# Side-chain changes in a minibinder against an archaeal restriction endonuclease

A tryptophan on one of its helices marked the binding site of the target, an archaeal restriction endonuclease. Nearby lay phenylalanines, aliphatic side chains and several acidic residues. The binder was a three-helix protein of 72 residues. All structures and binding outcomes described here came from computation, not experiment.

Target sequence: MEEEQDLKDLAASFLIPFLKEDRKKVKMIKDVKRETKNGKEYKFDFLILDEELNEEIGVLCKDWNRSISVNVVNSFVKTIKNLDLSFGIMIADKFSGPARVREENCDSLALINRGQMINWLQLKEENLSL

Starting binder sequence: SEEELERVLELAREGRKLVNEANETDDKEEKKRKFARVREIRAKVREKYPGYSRKGDPELYKLMLILALGAP

In the starting model, binder helix 3 ran across target Phe14, Phe18 and Phe87, and the binder's terminal proline rested on target Trp120. Two arginines of binder helix 2 formed salt bridges with target Asp22. Each variant was made from and compared with the best design at that point, called the template. All changes refer to the binder.

## 1. Glu59Ser

The predicted grip of the Glu59Ser variant on the target loosened. Glu59, in helix 3, had only grazed target Asp107, whereas serine formed a hydrogen bond with it. Replacing an acid beside another acid looked chemically favorable, so the contacts did not explain the decline.

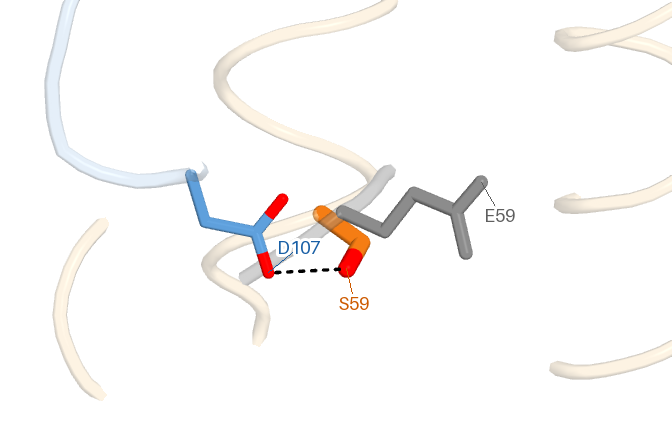
Glu59Ser beside target Asp107, with the old side chain in gray, the new one in orange and target residues in blue. Here and below, any dashes link polar atoms that lie close in one sampled model; the discussion ignores those that don't recur across predictions.

## 2. Lys62Met

Modelling of Lys62Met suggested poorer binding to the target. Lys62, in helix 3, had packed against target Phe87 and Asp107 and hydrogen-bonded to the backbone of target Glu103, Cys106 and Leu109. Methionine made only glancing contact. It has a similar shape but lacks the ammonium group that donates to backbone carbonyls, which probably accounted for the loss.

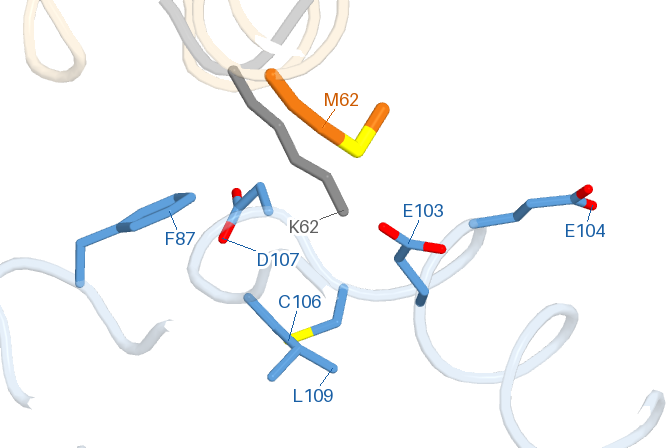
Lys62Met with target Phe87, Glu103, Cys106, Asp107 and Leu109.

## 3. Tyr61Thr/Lys62Ser/Leu65Val/Leu69Val

Tyr61Thr/Lys62Ser/Leu65Val/Leu69Val was predicted to bind more loosely than the template. All four changes shortened side chains in helix 3, and the pose shifted. Thr61 lay against target Phe87, giving up the tyrosine's hydrogen bond to target Arg23, while both valines kept the leucines' hydrophobic partners. Ser62 lost the lysine's backbone hydrogen bonds, a plausible cost given variant 2, although the four effects could not be separated.

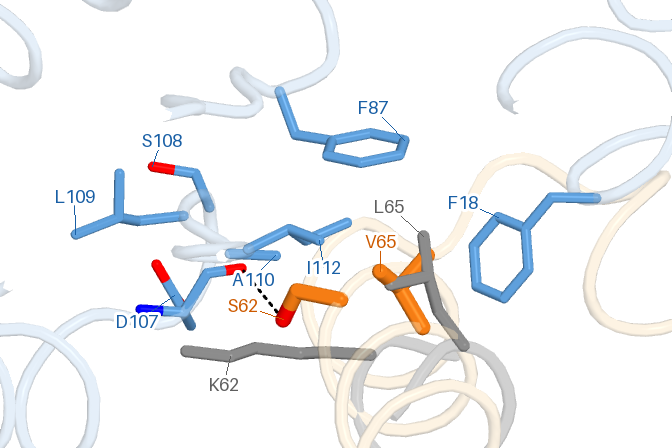
Lys62Ser and Leu65Val with target Phe18, Phe87, Asp107, Leu109 and Ala110.

## 4. Arg42Ala/Tyr52Lys/Ala68His/Pro72Gln

The Arg42Ala/Tyr52Lys/Ala68His/Pro72Gln combination severely compromised predicted affinity, and the binder could not be placed reliably. In the template, Arg42 in helix 2 and Tyr52 in the following loop had both held target Asp22, while Ala68 and Pro72 met target Trp120. Disturbing both regions at once may have been too much, but no single change could be blamed.

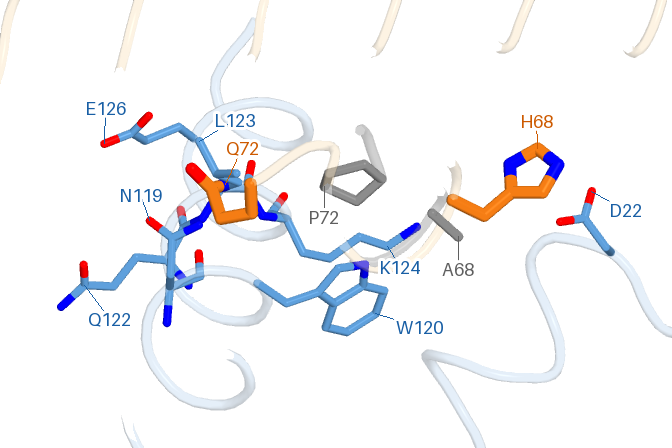
Pro72Gln and Ala68His laid onto the template's pose, near target Trp120, Leu123 and Lys124.

## 5. Pro58Arg/Tyr61Phe/Met64Asn/Ala68His

Swapping in Pro58Arg/Tyr61Phe/Met64Asn/Ala68His gave a stronger predicted binder, which became the template. All four changes lay in helix 3, and the pose shifted. Ala68 had offered only a backbone hydrogen bond to target Trp120. His68 kept it, packed against target Phe14, Phe18 and Trp120, and added hydrogen bonds to Trp120 and the Phe14 backbone.

Phe61 lacked the tyrosine's hydrogen bond to target Arg23 but gained packing with target Phe18, Ile57 and Phe87. Asn64 settled against target Phe18, and Arg58 extended the proline's contact with target Asp107 to Ser108. Fuller coverage of the aromatic surface probably helped, although the gain belonged to the set as a whole.

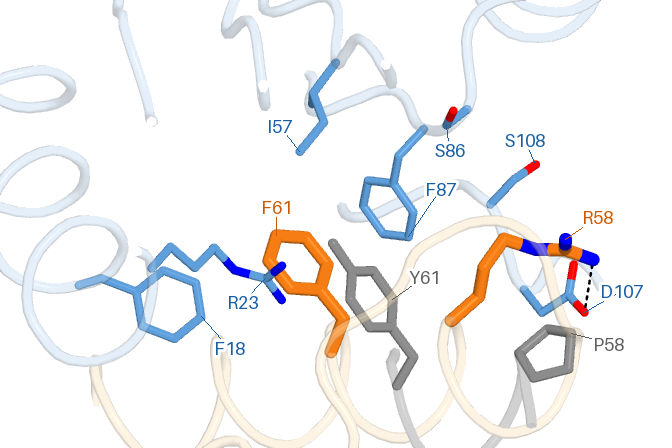
Tyr61Phe and Pro58Arg with target Phe18, Arg23, Ile57, Phe87, Asp107 and Ser108.

## 6. Phe35Met/Glu47Met/Tyr52Pro/Gly70Leu

The computed grip of the Phe35Met/Glu47Met/Tyr52Pro/Gly70Leu variant loosened sharply, leaving no dependable model of the complex. Of the replaced residues, only Tyr52 had been well engaged, hydrogen-bonding to target Asp50 and lying against target Leu53. Proline could not donate that bond and would restrict the loop, though the other changes might also have disturbed the binder's helices.

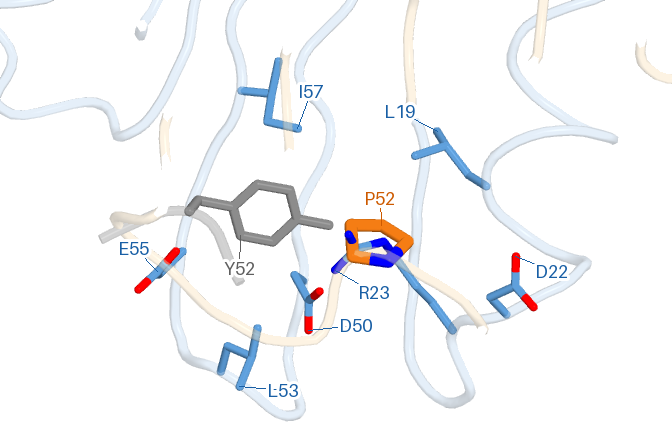
Tyr52Pro laid onto the template's pose, near target Arg23, Asp50 and Leu53.

## 7. Lys55Gln/Arg58Tyr/Phe61Tyr/Leu69Ser

Modelling of Lys55Gln/Arg58Tyr/Phe61Tyr/Leu69Ser suggested much poorer binding, with no well-defined pose. Within helix 3, Lys55 had lacked a steady partner, but Arg58 had lain against target Asp107, Phe61 against a largely nonpolar patch, and Leu69 against target Phe14. Adding hydroxyl groups at the last two positions may have been costly. Tyr61 had been accommodated in the starting design, however, and the cause remained unresolved.

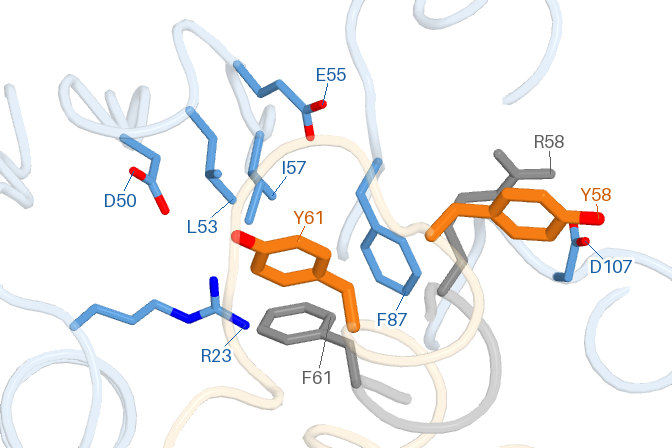
Phe61Tyr and Arg58Tyr laid onto the template's pose, near target Arg23, Ile57, Phe87 and Asp107.

## 8. Phe61His

Phe61His was expected to bind less tightly than the template. Phenylalanine had packed against target Phe18, Arg23, Ile57 and Phe87, whereas histidine merely brushed target Glu55. The pose shifted, and binder Asn64 left target Phe18. A smaller, more polar ring appeared poorly suited to this patch, and new polar contacts elsewhere did not compensate.

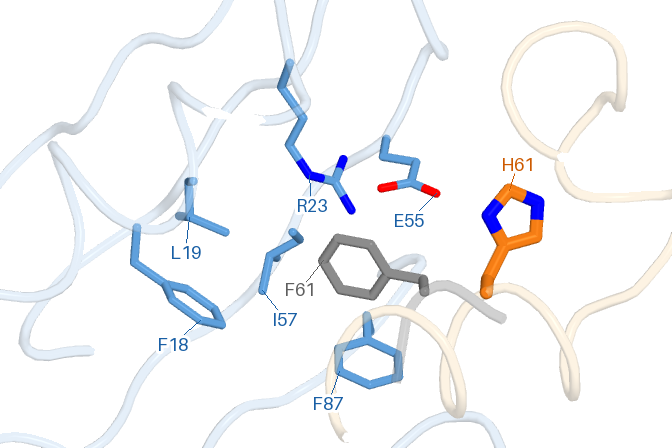
Phe61His with target Phe18, Arg23, Glu55, Ile57 and Phe87.

## 9. Pro72Gln

The Pro72Gln change reduced predicted affinity for the target. The terminal proline had rested on target Trp120, Leu123 and Lys124, and glutamine kept the tryptophan and lysine but lost the leucine. A compact nonpolar ring probably fitted this surface better than a flexible amide.

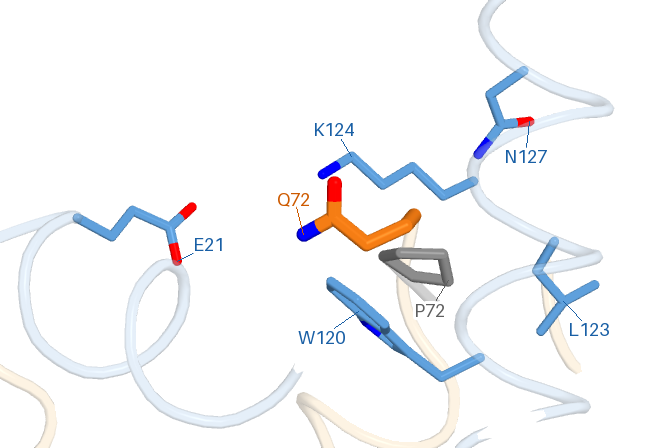
Pro72Gln with target Trp120, Leu123 and Lys124.

## 10. Arg46Lys

Swapping in Arg46Lys left a binder of about equal predicted strength, and the template was kept. Arg46, in helix 2, had formed a salt bridge with target Asp22, and lysine paired with the adjacent Glu21 instead. These neighboring acids seemed to accept either positive side chain.

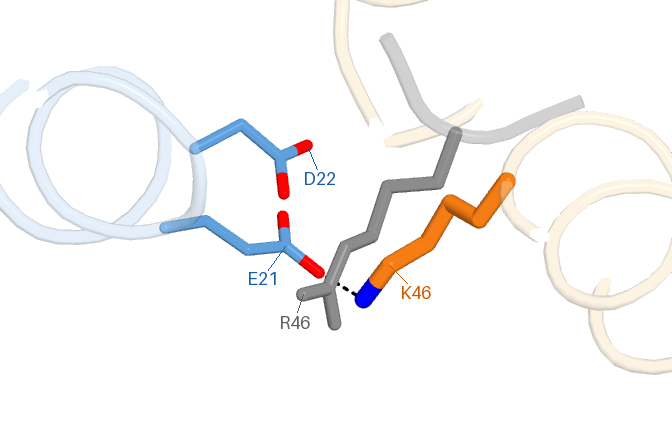
Arg46Lys with target Glu21 and Asp22.

## 11. His68Asn

The modelled grip of the His68Asn variant weakened greatly. Asparagine kept the backbone hydrogen bond to target Trp120 and the contact with target Phe18, but turned toward target Glu21 and Asp22. It lost the packing on target Phe14 and Trp120 and the hydrogen bond to the Phe14 backbone. Binder Phe61 and Asn64 also left target Phe18. A small amide apparently could not replace the imidazole ring among these aromatic residues.

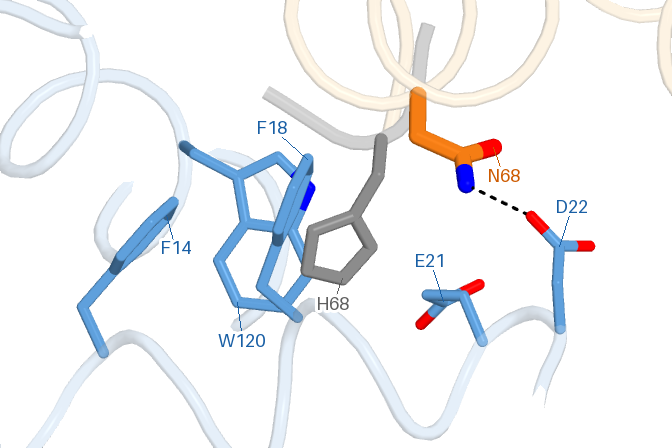
His68Asn with target Phe14, Phe18, Glu21, Asp22 and Trp120.

## 12. Ile66Phe

Modelling of Ile66Phe suggested better binding, and this variant became the template. Ile66, in helix 3, had made no lasting contact with the target, whereas phenylalanine packed against target Glu103 and Ala110. The longer side chain probably covered surface that isoleucine could not reach. Binder helix 1 also engaged: Arg16 formed a salt bridge with target Glu103, despite approaching target Arg100, and Asn23 met target Asn119.

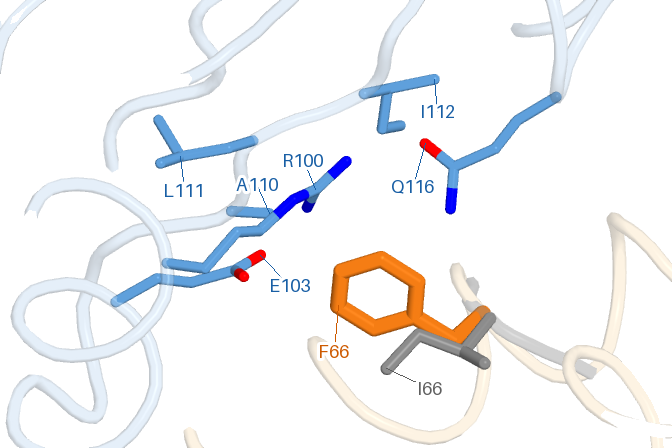
Ile66Phe with target Arg100, Glu103, Ala110 and Ile112.

## 13. Arg42Glu/Gly51Asp/Tyr52Leu/Glu59Ala

Arg42Glu/Gly51Asp/Tyr52Leu/Glu59Ala was predicted to bind far more loosely than the template, and its placement was uncertain. Arg42 had paired with target Glu21, so the charge reversal probably introduced repulsion, and Asp51 added another acid near the same region. Leu52 could not supply the tyrosine's hydrogen bond to target Asp50, and Ala59 removed the acid beside target Asp107. Their separate contributions were unknown.

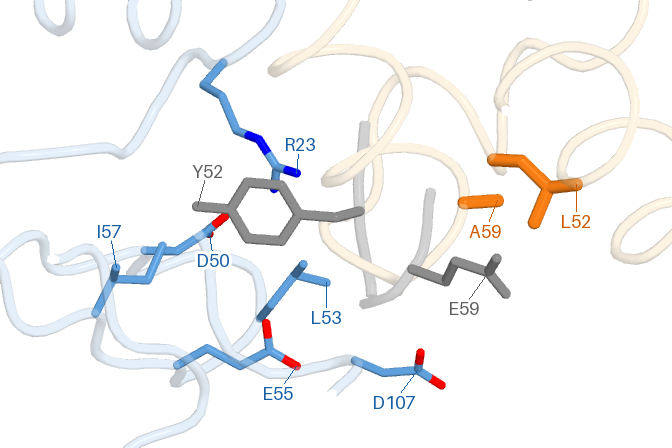
Tyr52Leu and Glu59Ala laid onto the template's pose, near target Arg23, Asp50, Leu53 and Asp107.

## 14. His68Phe

The His68Phe change strongly compromised predicted affinity. Phenylalanine preserved the packing against target Phe14, Pro17, Phe18 and Trp120, but could not hydrogen-bond to the Phe14 backbone. Binder Phe66 also lost contact with target Glu103. Together with variant 11, this suggested that position 68 needed both a ring and a well-placed hydrogen-bond donor.

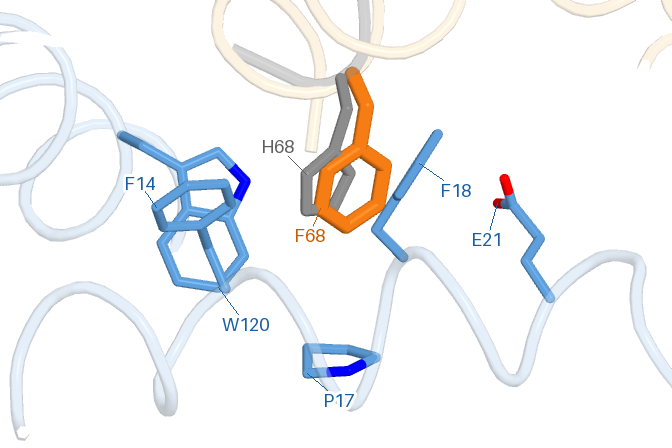
His68Phe with target Phe14, Pro17, Phe18 and Trp120.

## 15. Phe35Ile

Swapping in Phe35Ile gave an equally good predicted binder, and the template was retained. Both side chains reached from helix 2 to target Leu123, so this contact apparently did not require an aromatic ring.

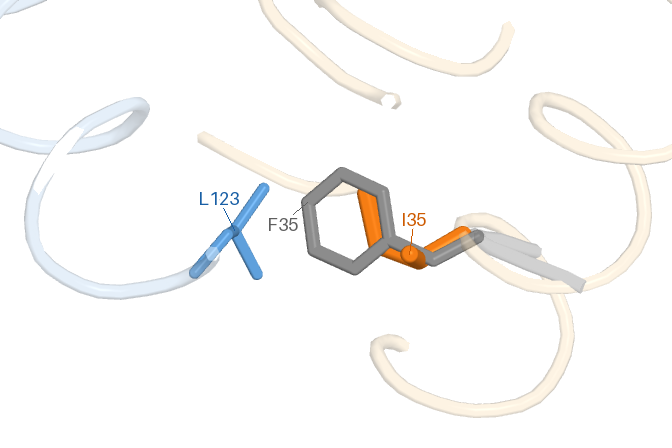
Phe35Ile beside target Leu123.

## 16. Glu59Asn

The predicted grip of the Glu59Asn variant slackened drastically, and no reliable pose emerged. Glu59 had sat close to the like charge of target Asp107, so a neutral amide might have been expected to help. As with serine in variant 1, the contacts offered no explanation. Glutamate favors helices more than either replacement does, and may have supported the binder's own structure.

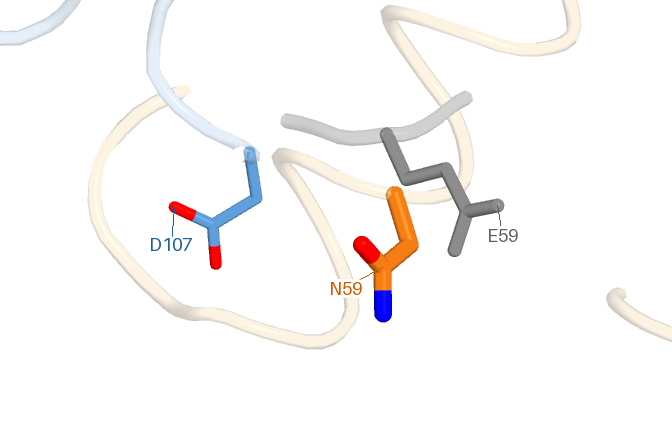
Glu59Asn near target Asp107.

## 17. Asp57Asn

Modelling of Asp57Asn suggested essentially unchanged binding, and the change was not adopted. Neither side chain at this position early in helix 3 touched the target consistently. A new backbone hydrogen bond from binder Gly51 to target Asp22 brought no evident benefit.

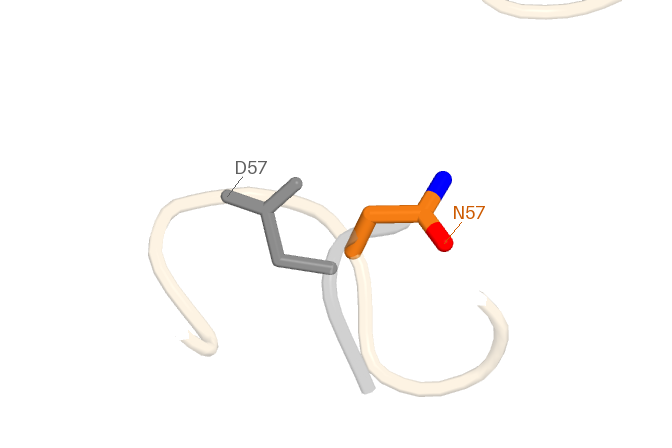
Asp57Asn, with no target residue close enough to be drawn.

## 18. Pro50His

Pro50His was expected to bind more weakly than the template. In the loop after helix 2, both residues only skimmed target Asp22, and binder Arg58 even gained a salt bridge with target Asp107. The contacts did not account for the result, though proline may have helped fix the shape of the loop.

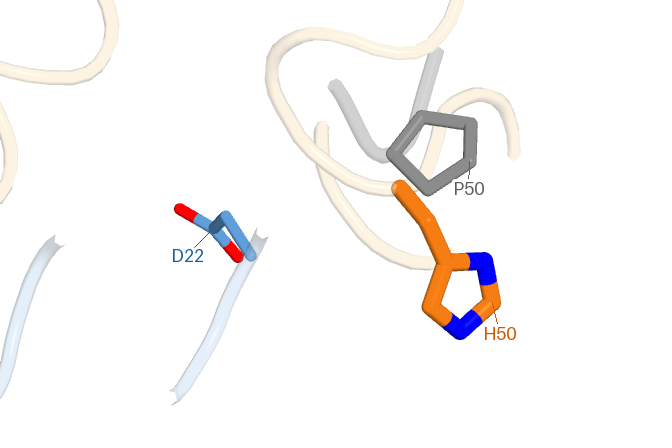
Pro50His near target Asp22.

## The final design and the preferences of the site

The best design was variant 12, which carried Pro58Arg/Tyr61Phe/Met64Asn/Ile66Phe/Ala68His relative to the start. It was predicted to bind far better than the starting design, with a confidently modelled interface.

Final binder sequence: SEEELERVLELAREGRKLVNEANETDDKEEKKRKFARVREIRAKVREKYPGYSRKGDRELFKLNLFLHLGAP

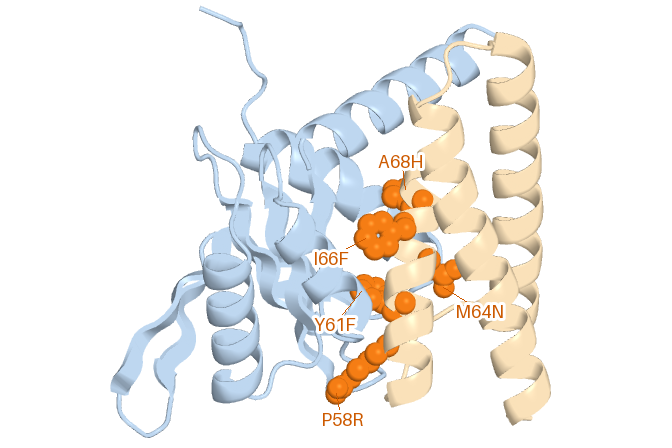
The final complex, with the target in pale blue, the binder in pale orange and the side chains that differ from the start as orange spheres.

The predictions favored an interface carried by binder helix 3. Histidine suited position 68, where it packed among target Phe14, Phe18 and Trp120 while hydrogen-bonding to the backbone. Lysine suited position 62, where it reached the backbone of target Glu103, Cys106 and Leu109. Phenylalanine was favored at 61, against target Phe18, Ile57 and Phe87, and at 66, against target Glu103 and Ala110. Leu65 and Leu69 completed the hydrophobic face, and Pro72 capped it at target Trp120 and Leu123.

At the margins, the models favored positive residues at binder positions 42 and 46, facing target Glu21 and Asp22, and Tyr52 beside target Asp50, although positions 42 and 52 were never changed alone. Conservative changes at 35, 46 and 57 were tolerated. The predictions argued against removing the lysine's ammonium group, giving up either the ring or the donor at 68, placing a small polar ring at 61, or replacing Pro72 with an amide. They also favored keeping Pro50 and Glu59, even though neither made an obviously useful contact.